Interviewer: The target is a bacterial 4-hydroxybenzoyl-CoA thioesterase: MFKINMQVRDYECDLQGIVNNAVYMNYLEHARHEFLLDNNVNFVELSQQGIDLVVVKAEIEFKKSLKPADKFYVTILAKLDGRVRMKFIQNIFLEDGTLIVSATITGVVTKNGRPIKPNLGFL

The starting nanobody, numbered sequentially along its chain, is: QVQLQESGGGLVQAGGSLRLSCAASGSLSDFYWLGWYRQAPGKQRELVAVIHEDVTDYADSVKGRFTISRDNAKNTVYLQMDSLRPEDTAVYYCNAIGRLPNADQYWGQGTQVTVSS

Predicted complex (target, then binder):
Amino acid sequence: MFKINMQVRDYECDLQGIVNNAVYMNYLEHARHEFLLDNNVNFVELSQQGIDLVVVKAEIEFKKSLKPADKFYVTILAKLDGRVRMKFIQNIFLEDGTLIVSATITGVVTKNGRPIKPNLGFL
Amino acid sequence: QVQLQESGGGLVQAGGSLRLSCAASGSLSDFYWLGWYRQAPGKQRELVAVIHEDVTDYADSVKGRFTISRDNAKNTVYLQMDSLRPEDTAVYYCNAIGRLPNADQYWGQGTQVTVSS
């Protein structure tokens, strides 16, 4: 199962001492990047060939806040969604399994800006 | 409010098998995430297996030995545990997370699994 352990950094928190909602998108994106690398998907090489993964929809529910130094992990399940879309089912948990964020991220693989069928090897 | 109730735990010798069941008080179709966690003494809860629609995945420590499944007609999630090892000894918890925008998390009470050497 793909899972990445992370820890809140002090600069990710606002003046009230909690992680800003926009920062959770960065955690989710970092996890997707590492997931794709773990599946031998090299974005630098693909982008040089005109192949990009473009996020077209993000559905996110914020259940609880993270605080400075909190340790958490992000999980990813990936699946096809029709012919050209793929979904990333991503959850953020504290180490004890407490749900922090639930998310579904929808992406499209493009070749020179045109949607193509994903051929990434892990779906 | 959804309730989850585990059963099927017990004492088993190493190399043995157990099947855990988790009965939900509502429809399994209301959940986007159905999973099993376990907690050994002095450790954090560990994600063991998950099922999302037709997609299943497992912790590396249990791949090839454990199988998650569900029966939507019985509103029940299963964990088949084969080739059990002493390190699998833990309390096993059923977990469910609702579909967006109601992604609430639910836990069962836990069932003890003890694997003797």
């Amino acid at each position: 199962m793909f899972k990445i352990n992370m820890q809140v950094r002090d600069y990710e928190c606002d003046l009230q001492g909690i992680v800003n909602n926009a920062v959770y998108m960065n955690y989710l994106e970092h996890a997707r990047h590492e997931f794709l690398l773990d599946n031998n998907v090299n974005f630098v090489e693909l982008s040089q060939q005109g192949i990009d993964l473009v996020v077209v929809k993000a559905e996110i529910e914020f259940k609880k806040s993270l605080k400075p130094a909190d340790k958490f992990y992000v999980t990813i399940l990936a699946k096809l969604d029709g012919r050209v879309r793929m979904k990333f089912i991503q959850n953020i948990f504290l180490e004890d399994g407490t749900l922090i964020v639930s998310a579904t991220i929808t992406g499209v693989v493009t070749k020179n800006g045109r949607p193509i069928k994903p051929n990434l090897g892990f779906l | 409010q959804v309730q989850l109730q585990e059963s099927g735990g017990g004492l088993v010798q190493a190399g043995g098998s157990l099947r855990l069941s988790c009965a939900a008080s509502g429809s399994l179709s209301d959940f986007y995430w159905l999973g099993w966690y376990r907690q050994a003494p002095g450790k954090q809860r560990e994600l063991v297996a998950v099922i999302h629609e037709d997609v299943t995945d497992y912790a590396d420590s249990v791949k090839g030995r454990f199988t998650i499944s569900r029966d939507n007609a019985k509103n029940t999630v299963y964990l088949q545990m084969d080739s059990l090892r002493p390190e699998d000894t833990a309390v096993y918890y059923c977990n469910a997370i609702g579909r967006l925008p109601n992604a609430d998390q639910y836990w069962g009470q836990g069932t003890q699994v003890t694997v003797s050497s």

Designer: Every structure and binding change here is computed, not measured.

Interviewer: Would L100I change predicted binding compared with the starting nanobody?

Designer: Yes, it strengthens it. In CDR3, leucine lies against the target's E59, E61 and S102, while isoleucine meets E59 and I60. Branching nearer the backbone may suit this strand. The binder's D54 also gains a salt bridge to target K79. This mutant becomes the reference, the design to beat.

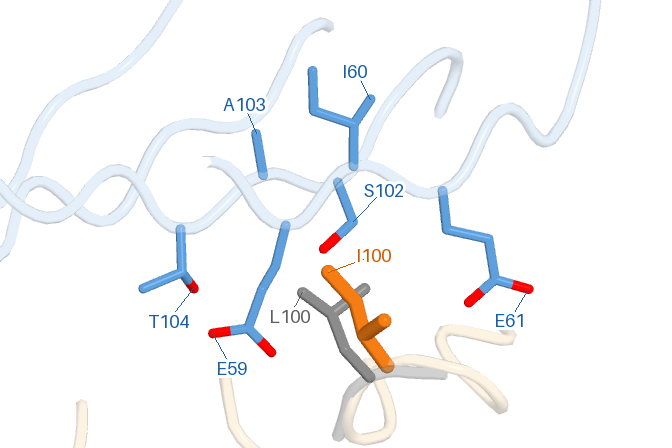
L100I near target E59, I60, E61 and S102, with the old side chain gray, the new one orange and target residues blue. Only one of the repeated predictions is pictured each time, with dashes for its possible hydrogen bonds; a bond that most other predictions lack is treated as absent in the text.

Interviewer: Does A103K leave predicted binding unchanged?

Designer: No, it drops sharply. This CDR3 alanine hydrogen-bonds through its backbone to target E61. Lysine still touches E61 and bonds to target S102, but the backbone bond disappears, as do some CDR1 contacts. The long side chain probably displaces the loop, so alanine stays.

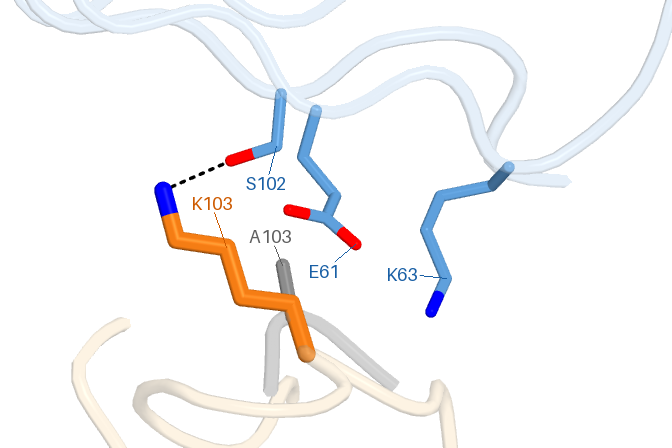
A103K beside target E61, K63 and S102.

Interviewer: Is Y58F worth synthesizing if I want tighter binding?

Designer: Probably not; predicted binding looks unchanged. This CDR2 residue pairs with target M1 backbone to backbone, which needs no hydroxyl, and phenylalanine does the same. The reference keeps tyrosine.

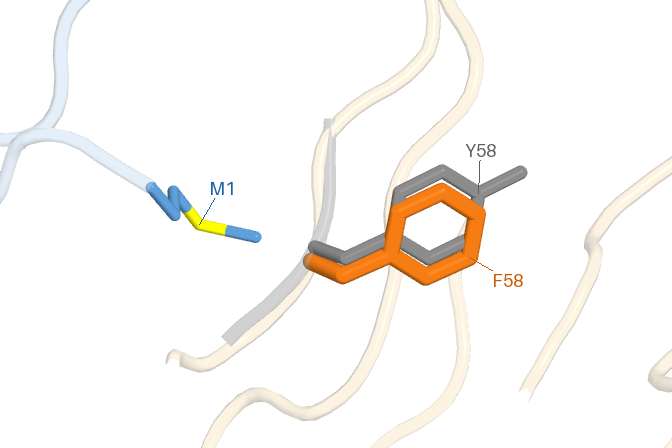
Y58F beside target M1.

Interviewer: Would you rate W33D as positive, negative or null for predicted affinity?

Designer: Strongly negative, most likely. The CDR1 tryptophan covers the target's T75, N91 and F93. With aspartate, no reliable bound arrangement emerges. A small, charged group is presumably a poor replacement for that broad ring, so tryptophan stays.

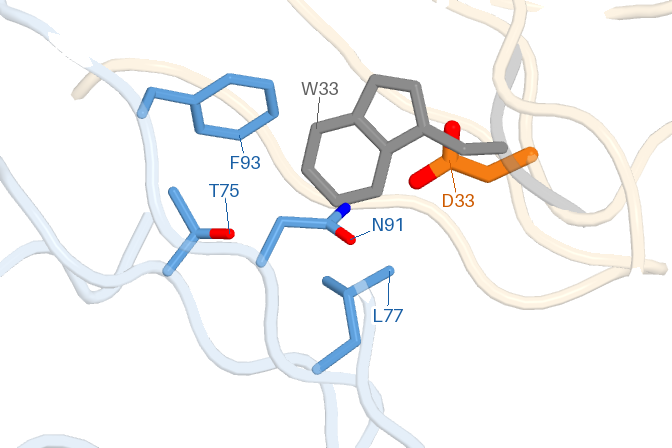
W33D laid onto the reference pose, near target T75, L77, N91 and F93.

Interviewer: Is I97V expected to enhance or reduce affinity?

Designer: It is expected to reduce it greatly. In CDR3, isoleucine touches target F93 and L99, but valine, one carbon shorter, reaches only L99. The binder also loses its D54 salt bridge and N102 backbone bond. That carbon seems to help seat the whole interface, and the reference keeps it.

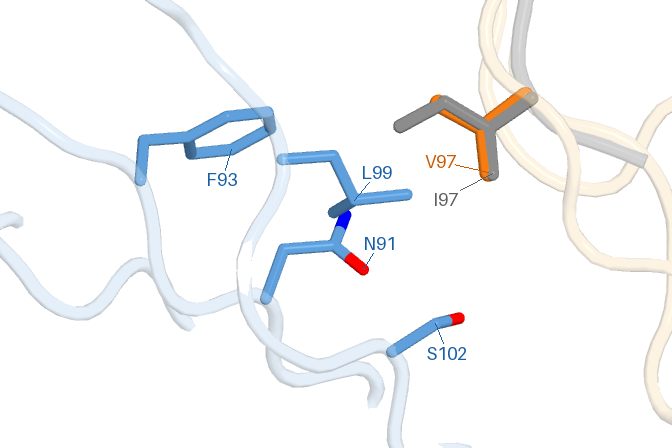
I97V near target F93 and L99.

Interviewer: Is W33L a neutral change for predicted binding?

Designer: No, it's detrimental. Leucine only grazes target L77 and N91, giving up tryptophan's packing on T75 and F93, and the binder's D54 salt bridge goes too. Hydrophobicity alone appears insufficient, so the substitution is dropped.

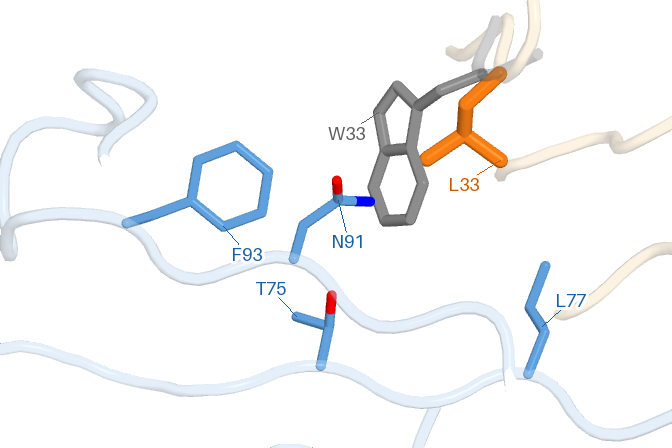
W33L among target T75, L77, N91 and F93.

Interviewer: Would W33S bind any differently from the reference?

Designer: Yes, far more weakly, the prediction says. The ring that spans target T75, N91 and F93 is gone, and the binder cannot be placed with confidence. Serine is uncharged, which suggests lost bulk is enough to do the damage. Tryptophan remains.

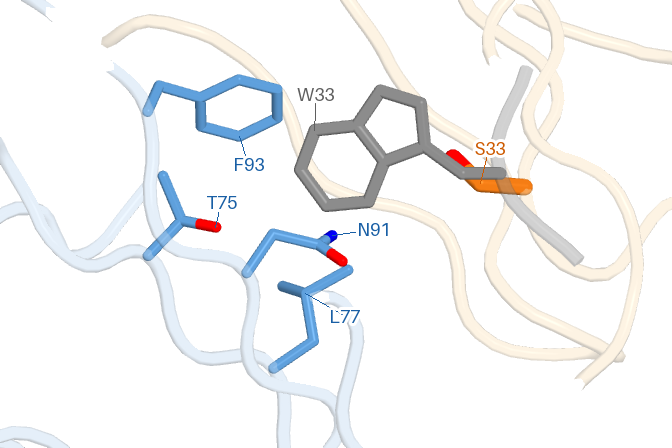
W33S near target T75, L77, N91 and F93.

Interviewer: Does H52Y leave predicted binding where it is?

Designer: No, it goes up. The CDR2 histidine rests only on target I89. Tyrosine adds packing on M1 and L77, and hydrogen-bonds to N91 and the I89 backbone. A longer ring with a polar tip seems to suit this mixed surface. The binder's W33 meanwhile trades target T75 and N91 for M1. This is the new reference, carrying L100I/H52Y.

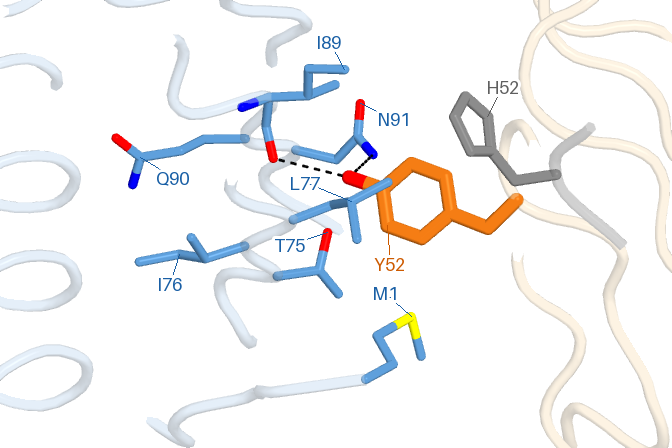
H52Y, with the old binder laid onto the new pose, near target M1, L77, I89 and N91.

Interviewer: Is N102D worth making for tighter binding?

Designer: Probably not; the prediction hardly moves. This CDR3 residue bonds to target E61 through its backbone, and aspartate preserves that. Its negative charge sits near E61 at no apparent cost. Asparagine stays.

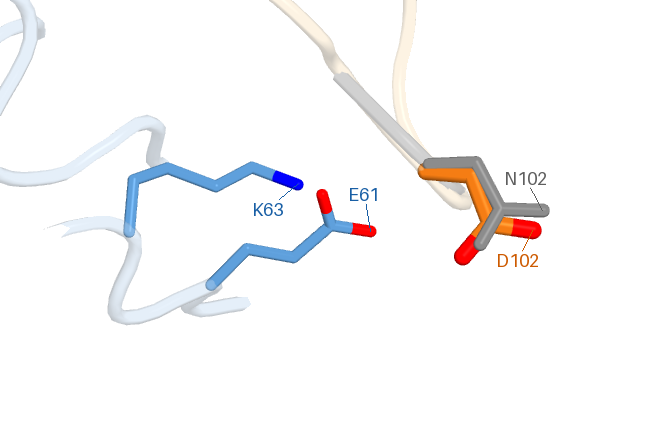
N102D beside target E61 and K63.

Interviewer: How does Q105S rate for predicted affinity: positive, negative or null?

Designer: Null, most likely. The CDR3 glutamine bonds to the backbone of target G97 and L99 and leans on T98 and L99. Serine retains only the L99 packing, and CDR2 loses contacts with target I89. The contacts don't explain why this costs so little. The reference is unchanged.

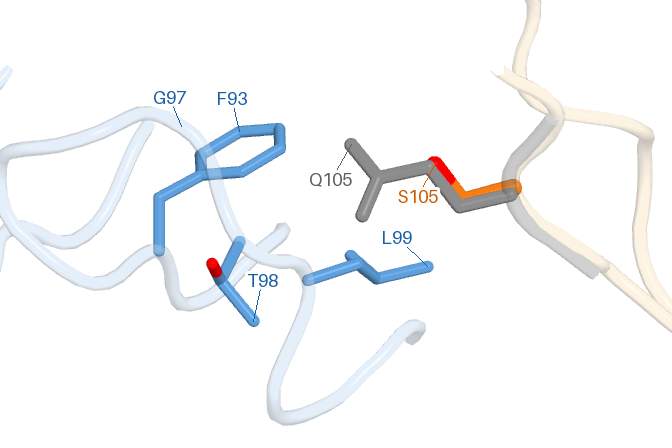
Q105S near target G97, T98 and L99.

Interviewer: Should we expect I97Y to enhance or reduce affinity?

Designer: Expect a large reduction. Where isoleucine fits against target F93 and L99, tyrosine leaves no dependable model of the complex. With valine apparently too short and tyrosine perhaps too bulky, this looks like a closely sized space. Isoleucine stays.

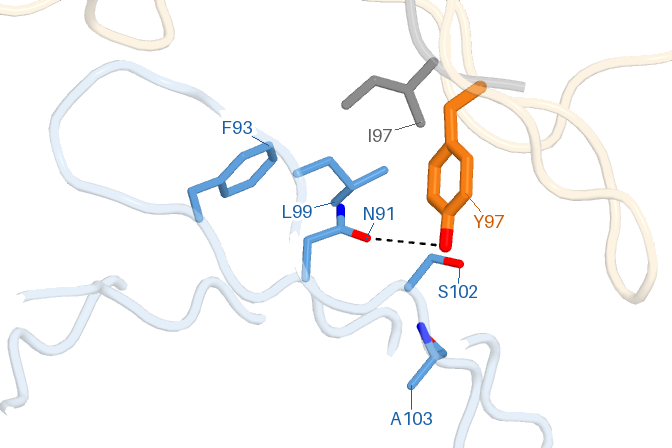
I97Y near target N91, F93 and L99.

Interviewer: Is A103L neutral as far as predicted binding goes?

Designer: No, it's very detrimental. Leucine touches target E61 and S102 but forfeits alanine's backbone bond to E61, and the binder's framework Q44 leaves target E95 and D96. Lysine loses the same backbone bond, so size is the likelier problem than charge. We keep alanine.

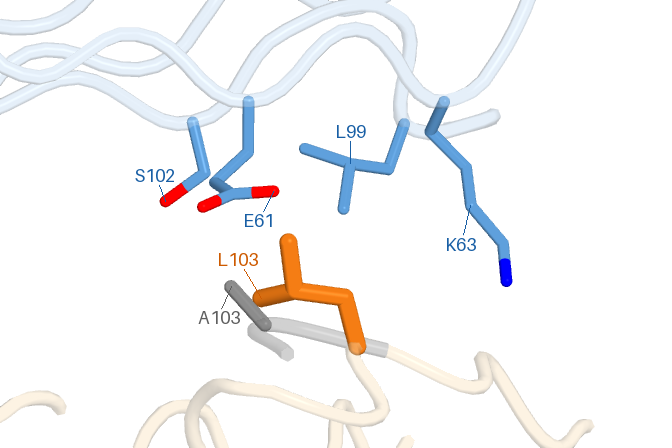
A103L near target E61, K63, L99 and S102.

Interviewer: Would E53K make the nanobody bind any differently?

Designer: Yes, it is predicted to bind much more weakly. The CDR2 glutamate lies against target L77 and I89, and in the starting design it forms a salt bridge with K79. Lysine puts a positive charge beside K79, and repulsion is the probable cause. Glutamate stays.

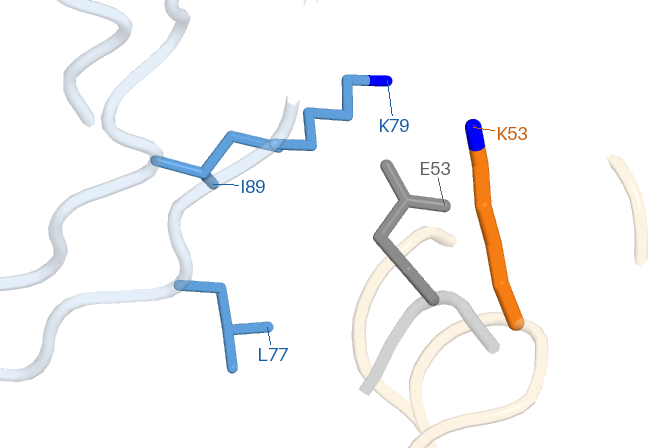
E53K near target L77, K79 and I89.

Interviewer: With Y52 now in the binder, does W33L leave predicted binding unchanged?

Designer: No, it falls steeply. Tryptophan here rests on target M1 and F93, whereas leucine just brushes L77 and N91. The binder shifts position, gaining some contacts but losing framework ones with target G97 and E95. The tyrosine evidently cannot compensate, so tryptophan is retained.

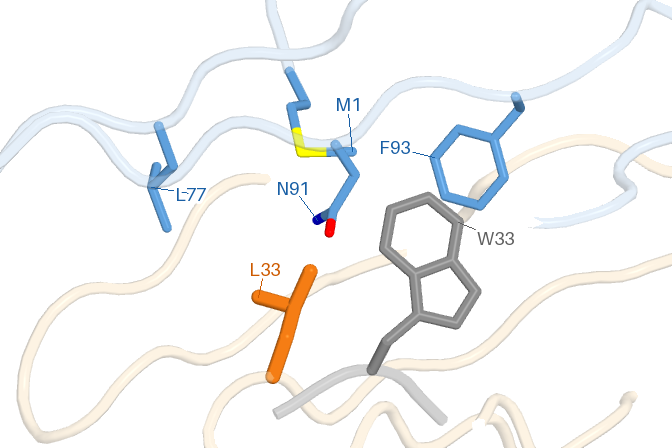
W33L near target M1, L77, N91 and F93.

Interviewer: Does N102H merit synthesis if tighter binding is the goal?

Designer: Probably not; modelled binding is about the same. Histidine maintains asparagine's backbone bond to target E61, although the binder's Y52 loses its packing on target I89. The reference stands.

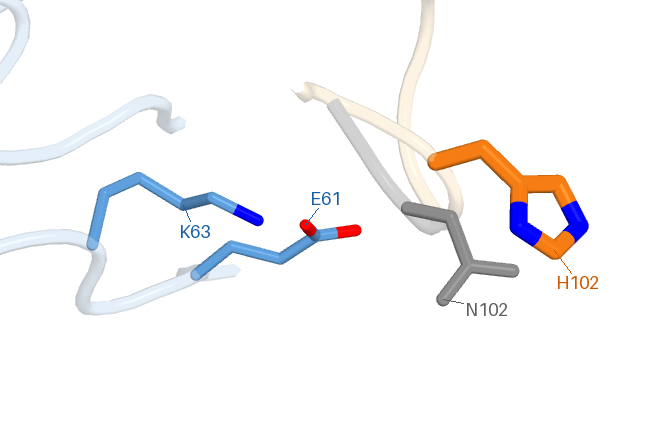
N102H beside target E61 and K63.

Interviewer: Is Q105R positive, negative or null for predicted affinity?

Designer: Most likely very negative. Glutamine sits against the target's G97 to L99 loop, but arginine yields no trustworthy placement of the binder. Since serine is tolerated, arginine's length or charge is a likelier culprit than lost hydrogen bonds. Glutamine stays.

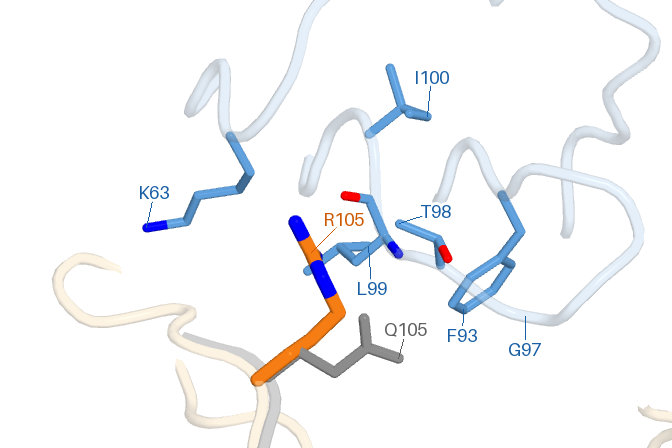
Q105R laid onto the reference pose, near target K63, G97, T98 and L99.

Interviewer: Is N102K expected to raise or lower affinity?

Designer: It is expected to do neither, and isn't carried forward. The backbone bond to target E61 persists, and lysine forms no salt bridge with it. Acidic, aromatic and basic replacements all behave alike, suggesting that the backbone does the work here.

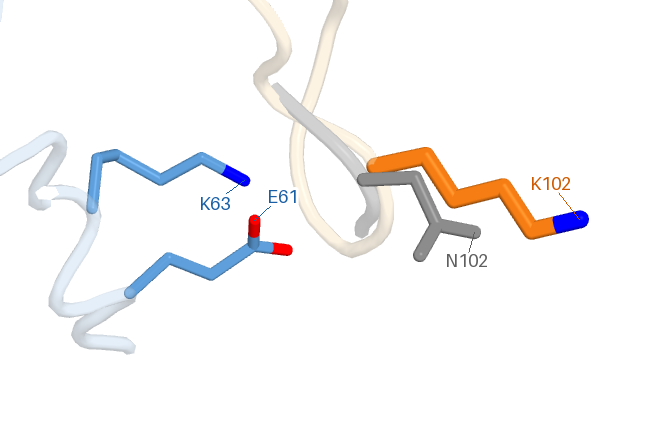
N102K beside target E61 and K63.

Interviewer: Is Y32Q a neutral change in the predictions?

Designer: No, it's beneficial, and it is kept. The CDR1 tyrosine lies on target I89 and N91 and hydrogen-bonds to N91. Glutamine gives up the packing but bonds to both N91 and target S102. The binder's W33 regains target T75, and Y52 bonds to it too. A slimmer polar side chain may let these neighbouring rings settle.

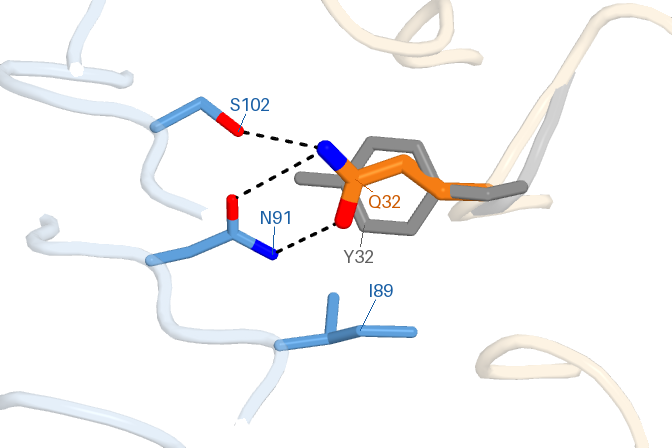
Y32Q near target I89, N91 and S102.

Interviewer: Which design comes out best overall?

Designer: Y32Q/H52Y/L100I, which has a confidently modelled interface and is predicted to bind far better than the start: QVQLQESGGGLVQAGGSLRLSCAASGSLSDFQWLGWYRQAPGKQRELVAVIYEDVTDYADSVKGRFTISRDNAKNTVYLQMDSLRPEDTAVYYCNAIGRIPNADQYWGQGTQVTVSS

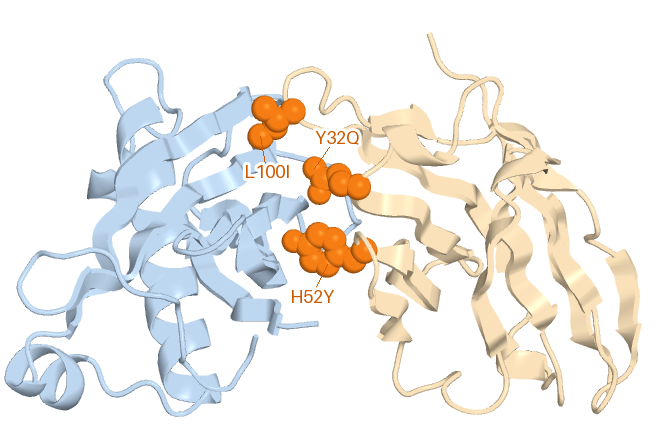
The final complex, with the target pale blue, the binder pale orange and the side chains that differ from the start as orange spheres.

Interviewer: What does this target want from a binder?

Designer: The predictions favor closely fitted packing on its strands: tryptophan at binder position 33 against target M1, T75 and F93, isoleucine at 97 against F93 and L99, and tyrosine at 52 across M1, L77 and I89. They also favor isoleucine at 100 beside target E59, glutamine at 32 to bond with N91 and S102, and glutamate at 53 facing K79. Alanine at 103 seems to preserve a backbone bond to target E61.

Binder position 102 tolerates varied side chains, 58 accepts phenylalanine, and 105 accepts serine. The predictions argue against shrinking 33, resizing 97, enlarging 103, or placing lysine at 53 or arginine at 105.